Shaping a minibinder for an archaeal YbjN domain protein

A tryptophan on a strand sits beside a largely helical patch of this archaeal YbjN domain-containing protein, where aromatic and aliphatic side chains mingle with lysines and glutamates. An 84-residue minibinder meets the patch with its second and third helices and the loop between them. Every structure here, and every rise, fall or tie in binding, is a computational estimate rather than a measurement.

Target sequence: MGNQGKFSEGEVLDQLEEYLKRIEVRYGRTVLGEYEVIGAPWVIEKKDFLVLMRMKDEWIWSSAAVLLKEEVPRENAREFLFDCLKANHLLPEICFDADQDGNLGTSQEIHVSAIMDEGGFSEFKYEFFAIPACIKYFLKNIAPKYNVMVNGFTDMVNKFIEKVQG

Starting binder: MDIEEIKEKIEEIFEEAPKLFEEIDKDDFYAQELIEIFDFMRDLFEDVLDITGSEKQALYFLEFIYPQLKILLEKLKELNKKQK

Computed backbone of the complex, before any changes:
């Protein structure tokens, strides 16, 4: 079964939808800016988050925003960010990162060949569930330590749902 | 494996690991890291219904946790063996 040829973006996103349906994750597929994306709203600790997946080149990028830079504790920022980095070292598949604006997020990158190959569903499950696990770790172990009130991303989720519904 | 079967296997690991932790040097940096990872995995297991939206989705989430716990337990056994 040839995954040695190129896969179109459409084929890859179709495969991701099949996997999401198999694990019973609610999702929508739409265009945001220049990118076709799959978004999966996720509720953790009664807070809204949005997992976004897109293809760029031969990589699938899955990510979720966790905390806006304005919500990062000012007094203890260094210690707070170091705890996030330490979690990356200690915990399997946890990946906290920061965007160009300093917002905290979590992400996973998977090569298209791994997703499209035999065994791709197992690889997908492993990488996909790492995102809600990472958010859960943050909410339970980091945010309370620094008295961070996590607001979540209800407006982002609502706007995404409205975009998908038309 | 159904959800009750995987829960039982995970619970067996959580019953075994604390006994091994009692036998290791808790000032050891590697031991401290294993304890932190193990505690995180326990939190995920205990909160699986908070993280997921259905029993079927919970089963898939537990399939994400269980292989990692098996590896963690083997690392803990290896550490215990080296200290004896």
């Amino acid at each position: 079964m040839g995954n040695q040829g190129k896969f179109s973006e459409g084929e890859v996103l179709d495969q991701l939808e099949e996997y999401l349906k198999r694990i019973e994750v609610r999702y929508g597929r739409t265009v945001l800016g220049e990118y076709e994306v799959i978004g999966a709203p996720w509720v953790i600790e009664k807070k809204d988050f949005l997992v976004l997946m897109r293809m760029k080149d031969e990589w699938i990028w899955s990510s979720a925003a966790v905390l806006l830079k304005e919500e990062v504790p000012r007094e203890n920022a260094r210690e707070f960010l170091f705890d996030c980095l330490k979690a990356n070292h200690l915990l399997p598949e946890i990946c906290f990162d920061a965007d160009q604006d300093g917002n905290l997020g979590t992400s996973q990158e998977i090569h298209v060949s791994a997703i499209m190959d035999e065994g791709g569903f197992s690889e997908f499950k492993y990488e996909f569930f790492a995102i809600p696990a990472c958010i859960k770790y943050f909410l339970k172990n980091i945010a309370p330590k620094y008295n961070v009130m996590v607001n979540g991303f209800t407006d982002m989720v609502n706007k995404f749902i409205e975009k998908v519904q038309g | 494996m159904d959800i009750e079967e995987i829960k039982e296997k995970i619970e067996e690991i959580f019953e075994e690991a604390p006994k091994l932790f009692e036998e290791i040097d808790k000032d050891d940096f590697y031991a401290q890291e294993l304890i932190e990872i193990f505690d995180f995995m326990r939190d995920l297991f205990e909160d699986v219904l908070d993280i997921t939206g259905s029993e079927k989705q919970a089963l898939y989430f537990l399939e994400f946790i269980y292989p990692q716990l098996k590896i963690l337990l083997e690392k803990l056994k290896e550490l215990n063996k080296k200290q004896k």

Each round mutates the binder and compares the result with the working design, the best so far.

Would p.Asp47Tyr make the binder hold on more firmly? No, far less firmly, by prediction. In the binder's second helix, Asp47 forms salt bridges with the target's Lys136 and Lys140, despite the like charge of nearby target Glu45. The tyrosine variant cannot be placed reliably, so lost charge and added bulk are only plausible causes.

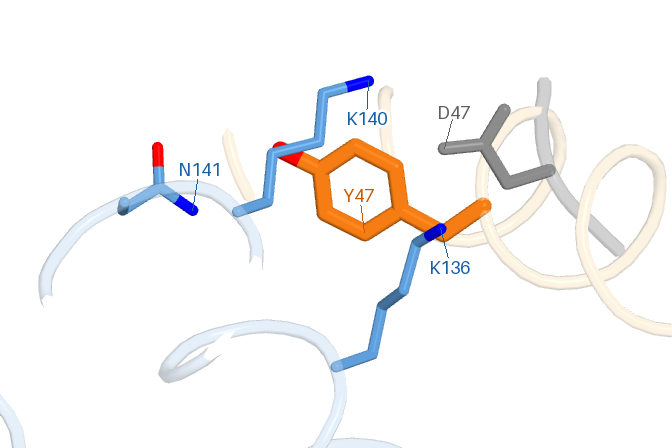
The p.Asp47Tyr variant is laid onto the earlier pose near target Lys136, Lys140 and Asn141, with the old side chain gray, the new one orange and target residues blue. Throughout, dashed lines are the polar contacts of just the one model drawn; a bond that most other predictions lack is treated as absent in the text.

Is p.Gln57Ser expected to raise or lower affinity? It is expected to do neither, and the starting design stays. Binder Gln57, in the third helix, hydrogen-bonds to the backbone of target Glu24 and rests against Trp42 and Phe129. Serine gives up the aromatic contacts but bonds to the backbone of both Ile23 and Glu24, apparently an even trade.

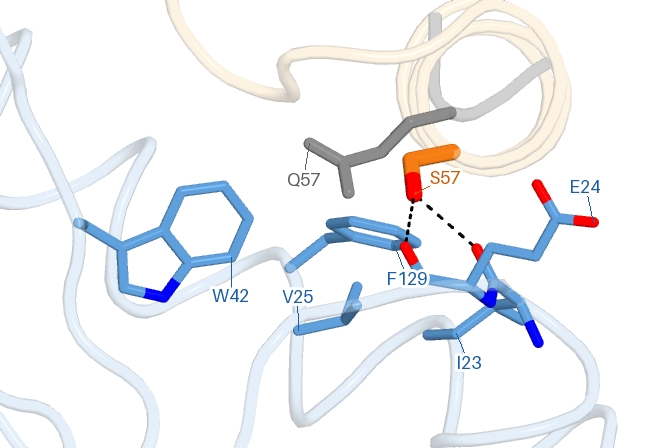
The site of p.Gln57Ser, with target Ile23, Glu24, Trp42 and Phe129.

If p.Glu36Ile were the only change, would predicted binding stay the same? Yes, roughly, and it is not kept. Binder Glu36, in the second helix, only grazes target Leu90, and isoleucine only grazes Leu90 and Leu91. A nonpolar side chain probably gains little from so far away.

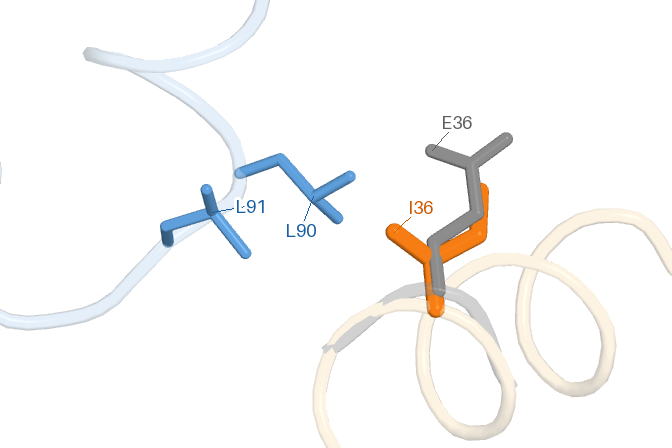
The site of p.Glu36Ile, with target Leu90 and Leu91.

Compared with the working design, does p.Thr52Val/p.Phe64Thr/p.Pro67His improve predicted binding? Yes, and all three mutations are carried forward. In the binder's third helix, Thr64 keeps phenylalanine's contacts with target Tyr126 and Phe129 but loses Ala130 and Ala133. Where Pro67 had no lasting contact, histidine hydrogen-bonds to target Glu93 and leans on Tyr126. Binder loop position 52 makes no lasting contact either way. Removing a proline may also steady the helix, but no single mutation can be credited.

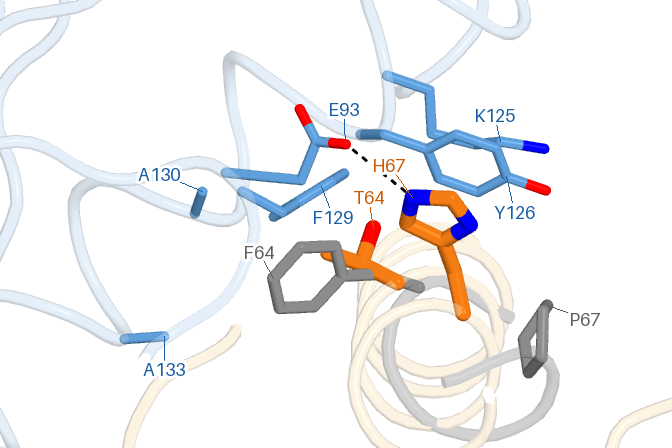
The sites of p.Phe64Thr and p.Pro67His, with target Glu93, Tyr126, Phe129, Ala130 and Ala133.

Would p.Asp47Glu give a firmer hold? No, the modelled hold is about as firm as before, so the binder keeps Asp47. Both acids form a salt bridge with target Lys136 and lie close to Glu45. With the charge preserved, a little extra length seems tolerable.

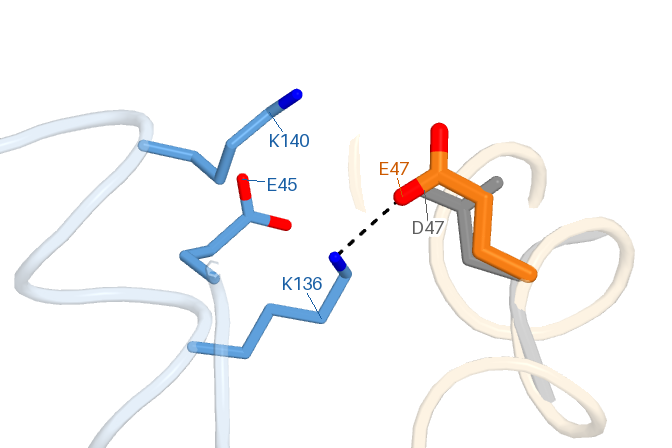
The site of p.Asp47Glu, with target Glu45, Lys136 and Lys140.

Is p.Tyr30Phe/p.Phe40Ile/p.Asp47Trp expected to enhance or reduce affinity? It is expected to reduce it sharply. Along the binder's second helix, Tyr30 brushes target His89, Phe40 lies against Lys136 and Tyr137, and Asp47 pairs with Lys136. The variant has no trustworthy placement. An aromatic ring at 47 echoes the first round, though the other mutations may contribute.

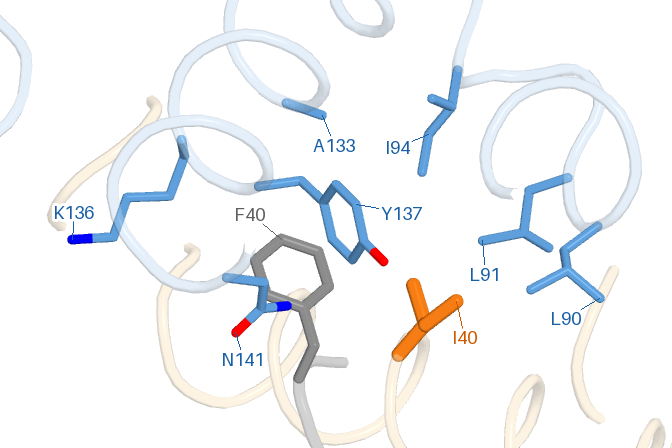
The site of p.Phe40Ile, with target Leu91, Ala133, Lys136 and Tyr137.

With p.Lys56Gln as the only difference, would computed binding hold level? Yes, about level, and the working design is unchanged. Early in the binder's third helix, Lys56 forms a salt bridge with target Glu24. Glutamine still touches that residue without the charge pairing, which suggests the bridge adds little.

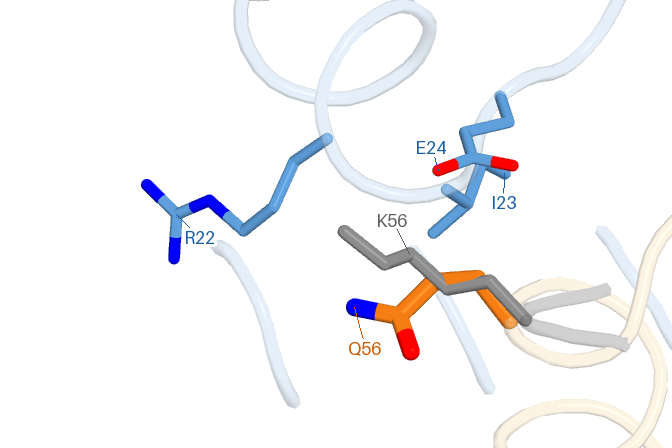
The site of p.Lys56Gln, with target Arg22, Ile23 and Glu24.

Does p.Asp47Tyr/p.Tyr60Leu/p.Phe61Arg improve on the working design? No, predicted binding declines steeply. In the binder's third helix, Tyr60 nestles among target Ile23, Phe121, Lys125 and Phe129, while Phe61 covers Phe129, Pro132 and Ala133. No dependable pose emerges for the variant. Arginine seems ill suited to that greasy surface, but p.Asp47Tyr was already damaging alone, so the cost of losing the rings is unknown.

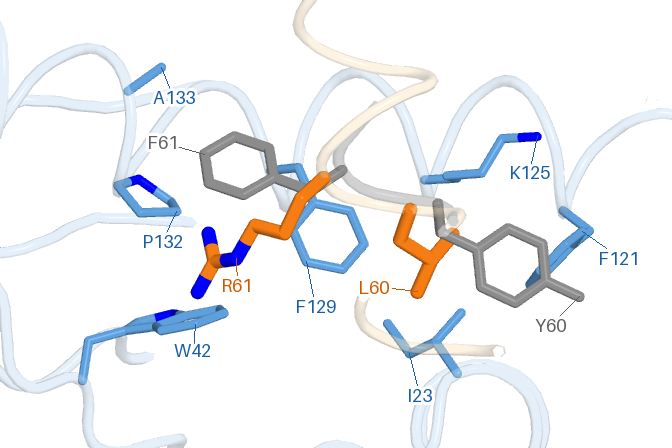
The variant with p.Tyr60Leu and p.Phe61Arg is laid onto the earlier pose near target Ile23, Phe121, Phe129 and Pro132.

Would the binder grip more tightly with p.Ile51Met? Yes, the predicted grip is tighter, and this becomes the working design. At the end of the binder's second helix, Ile51 touches target Trp42. Methionine instead reaches Ile44, Pro132 and Lys136, while binder Phe61 picks up Trp42. A long, flexible side chain appears to span the space between the target's strand and helix better.

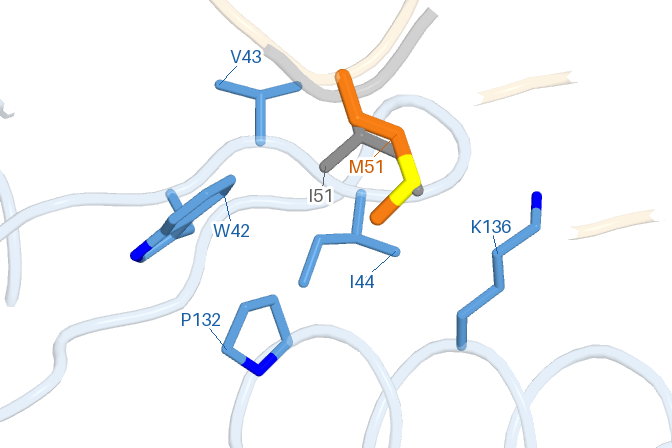
The site of p.Ile51Met, with target Trp42, Ile44, Pro132 and Lys136.

Should p.Met51Val/p.Lys56Arg/p.Leu72Ile strengthen or weaken binding? It is expected to weaken it greatly, and the model finds no convincing arrangement. The mutations shorten binder Met51, keep a positive charge beside target Glu24, and reshape binder Leu72, which touches target Pro92 from the third helix. This round alone cannot apportion the loss.

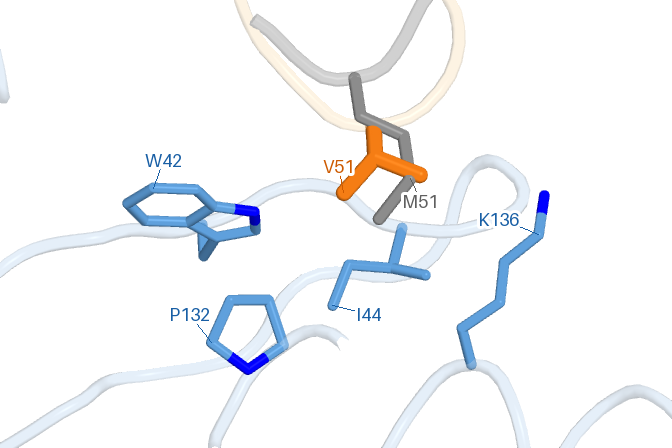
The site of p.Met51Val in the triple variant, with target Trp42, Ile44, Pro132 and Lys136.

If p.Met51Val were the only change, would binding remain the same? No, it is predicted to fall a long way. Valine retains target Lys136 and makes a backbone hydrogen bond to Trp42, but loses Ile44 and Pro132, and binder Phe61 leaves Trp42. Methionine outperforms both isoleucine and valine, so reach probably matters here. This mutation could by itself explain the previous round.

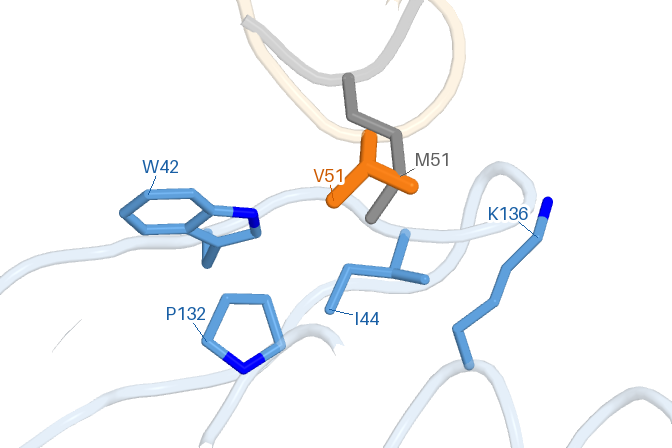
The site of p.Met51Val alone, with target Trp42, Ile44, Pro132 and Lys136.

Set against the working design, does p.Ser54Leu bind better? No, computed binding declines. Binder Ser54, in the loop, hydrogen-bonds to target Glu24. Leucine's side chain cannot do so and finds no stable partner, while binder Met51 slips off target Ile44 and Lys136. The small polar residue may help seat this whole corner.

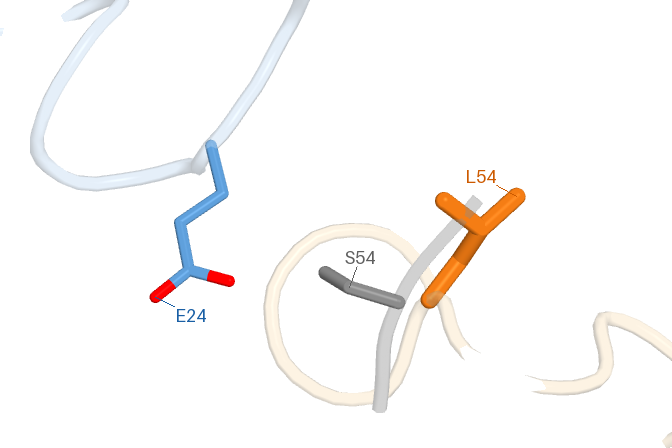
The site of p.Ser54Leu, with target Glu24.

Would p.Gln57Trp/p.Phe61Leu/p.Leu72Met tighten the hold? No, the predicted hold is much weaker, with no credible pose. In the working design, binder Gln57 bonds to the backbone of target Glu24, Phe61 lies against target Trp42, Phe129 and Pro132, and Leu72 meets target Pro92. Tryptophan may crowd the target's loop and leucine may underfill the aromatic patch, but neither is tested alone.

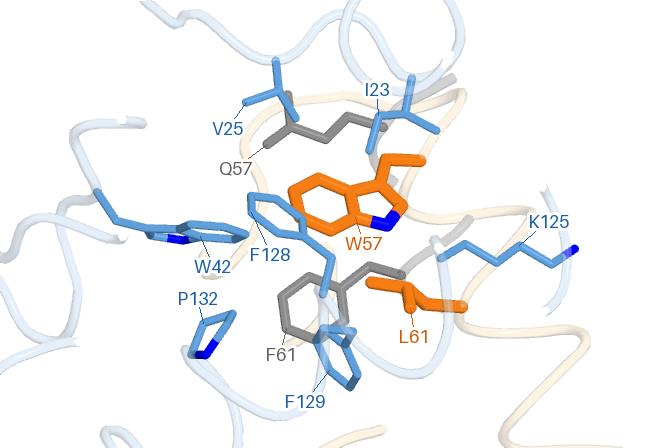
The sites of p.Gln57Trp and p.Phe61Leu, with target Ile23, Val25, Trp42, Phe129 and Pro132.

Which way is p.Glu63Ala/p.Gln68Leu/p.Ile71Tyr expected to move affinity? Down, by a wide margin. In the binder's third helix, Ala63 loses glutamate's salt bridge with target Lys125, and Leu68 loses glutamine's hydrogen bond to the backbone of target Pro92. Binder positions 68 and 71 still touch that proline, but Leu72 no longer does. The lost polar links may matter, as may tyrosine's bulk.

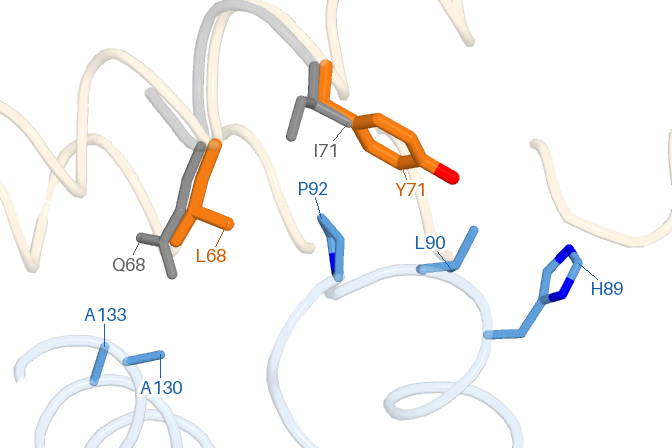
The sites of p.Gln68Leu and p.Ile71Tyr, with target His89, Leu90 and Pro92.

Would p.Asp2Thr/p.Glu33Asp/p.Ile37Met leave modelled binding where it is? Yes, more or less, and none of them is kept. Binder position 2 has no lasting contact with the target. In the second helix, Asp33 preserves the salt bridge with target Lys86, and Met37 preserves contact with target Leu90, Leu91 and Tyr137. Similar chemistry seems to do similar work.

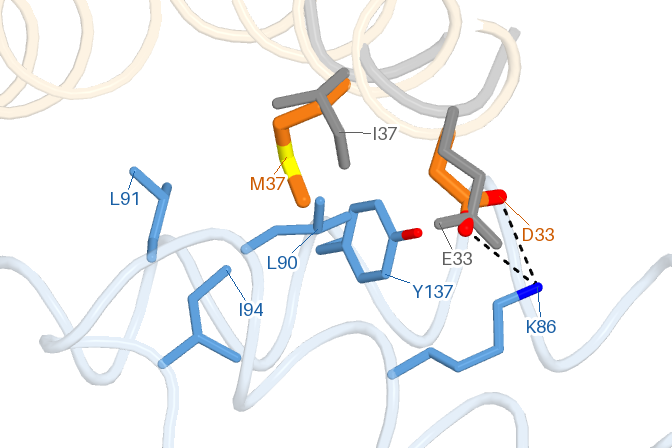
The sites of p.Glu33Asp and p.Ile37Met, with target Lys86, Leu90, Leu91 and Tyr137.

Compared with the present working design, does p.Gln57Ser improve predicted binding? Yes, and it is kept. Serine gives up glutamine's contacts with target Val25 and Phe129, but bonds to the backbone of Ile23 and Glu24 and adds a backbone-to-backbone bond with Ile23. Binder Val52 now reaches target Trp42. The same mutation was neutral in the starting design, so its value seems to depend on the mutations adopted since.

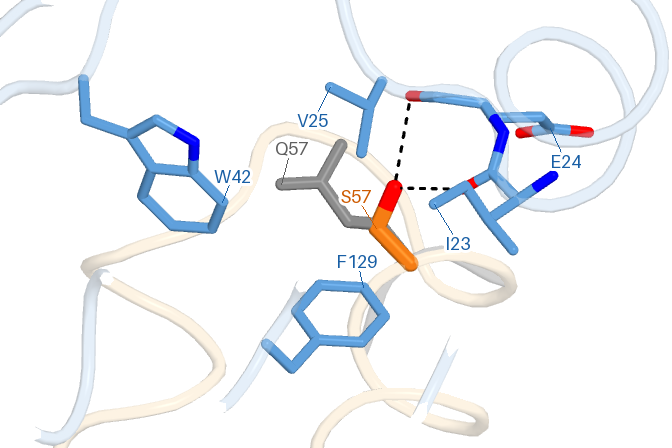
The site of p.Gln57Ser, with target Ile23, Glu24, Val25, Trp42 and Phe129.

The best design overall carries p.Ile51Met/p.Thr52Val/p.Gln57Ser/p.Phe64Thr/p.Pro67His. It is predicted to bind far better than the start, with a confidently modelled interface.

Final binder: MDIEEIKEKIEEIFEEAPKLFEEIDKDDFYAQELIEIFDFMRDLFEDVLDMVGSEKSALYFLETIYHQLKILLEKLKELNKKQK

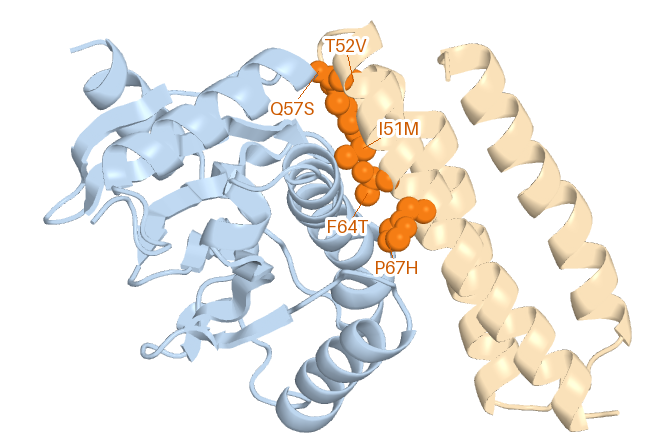
The whole final complex, with the target pale blue, the binder pale orange and the side chains that differ from the start as orange spheres.

The predictions favor a binder with a long, flexible nonpolar residue at 51, reaching target Ile44, and an acid at 47 beside target Lys136. They favor small polar residues at binder positions 54 and 57, hydrogen-bonding around target Ile23 and Glu24. Val52, Thr64 and His67 are favored as a set.

The modelled interface also rests on binder rings at 40, against target Tyr137, and at 60 and 61, around target Phe129, with a nonpolar residue at 37 against target Leu90 and Leu91. Binder Glu63 and Gln68 supply polar links to target Lys125 and Pro92. These positions were changed only in groups, so keeping their chemistry is a cautious choice rather than a firm rule. Binder positions 36 and 56 look more forgiving. The predictions argue against an aromatic at 47, valine at 51 and leucine at 54.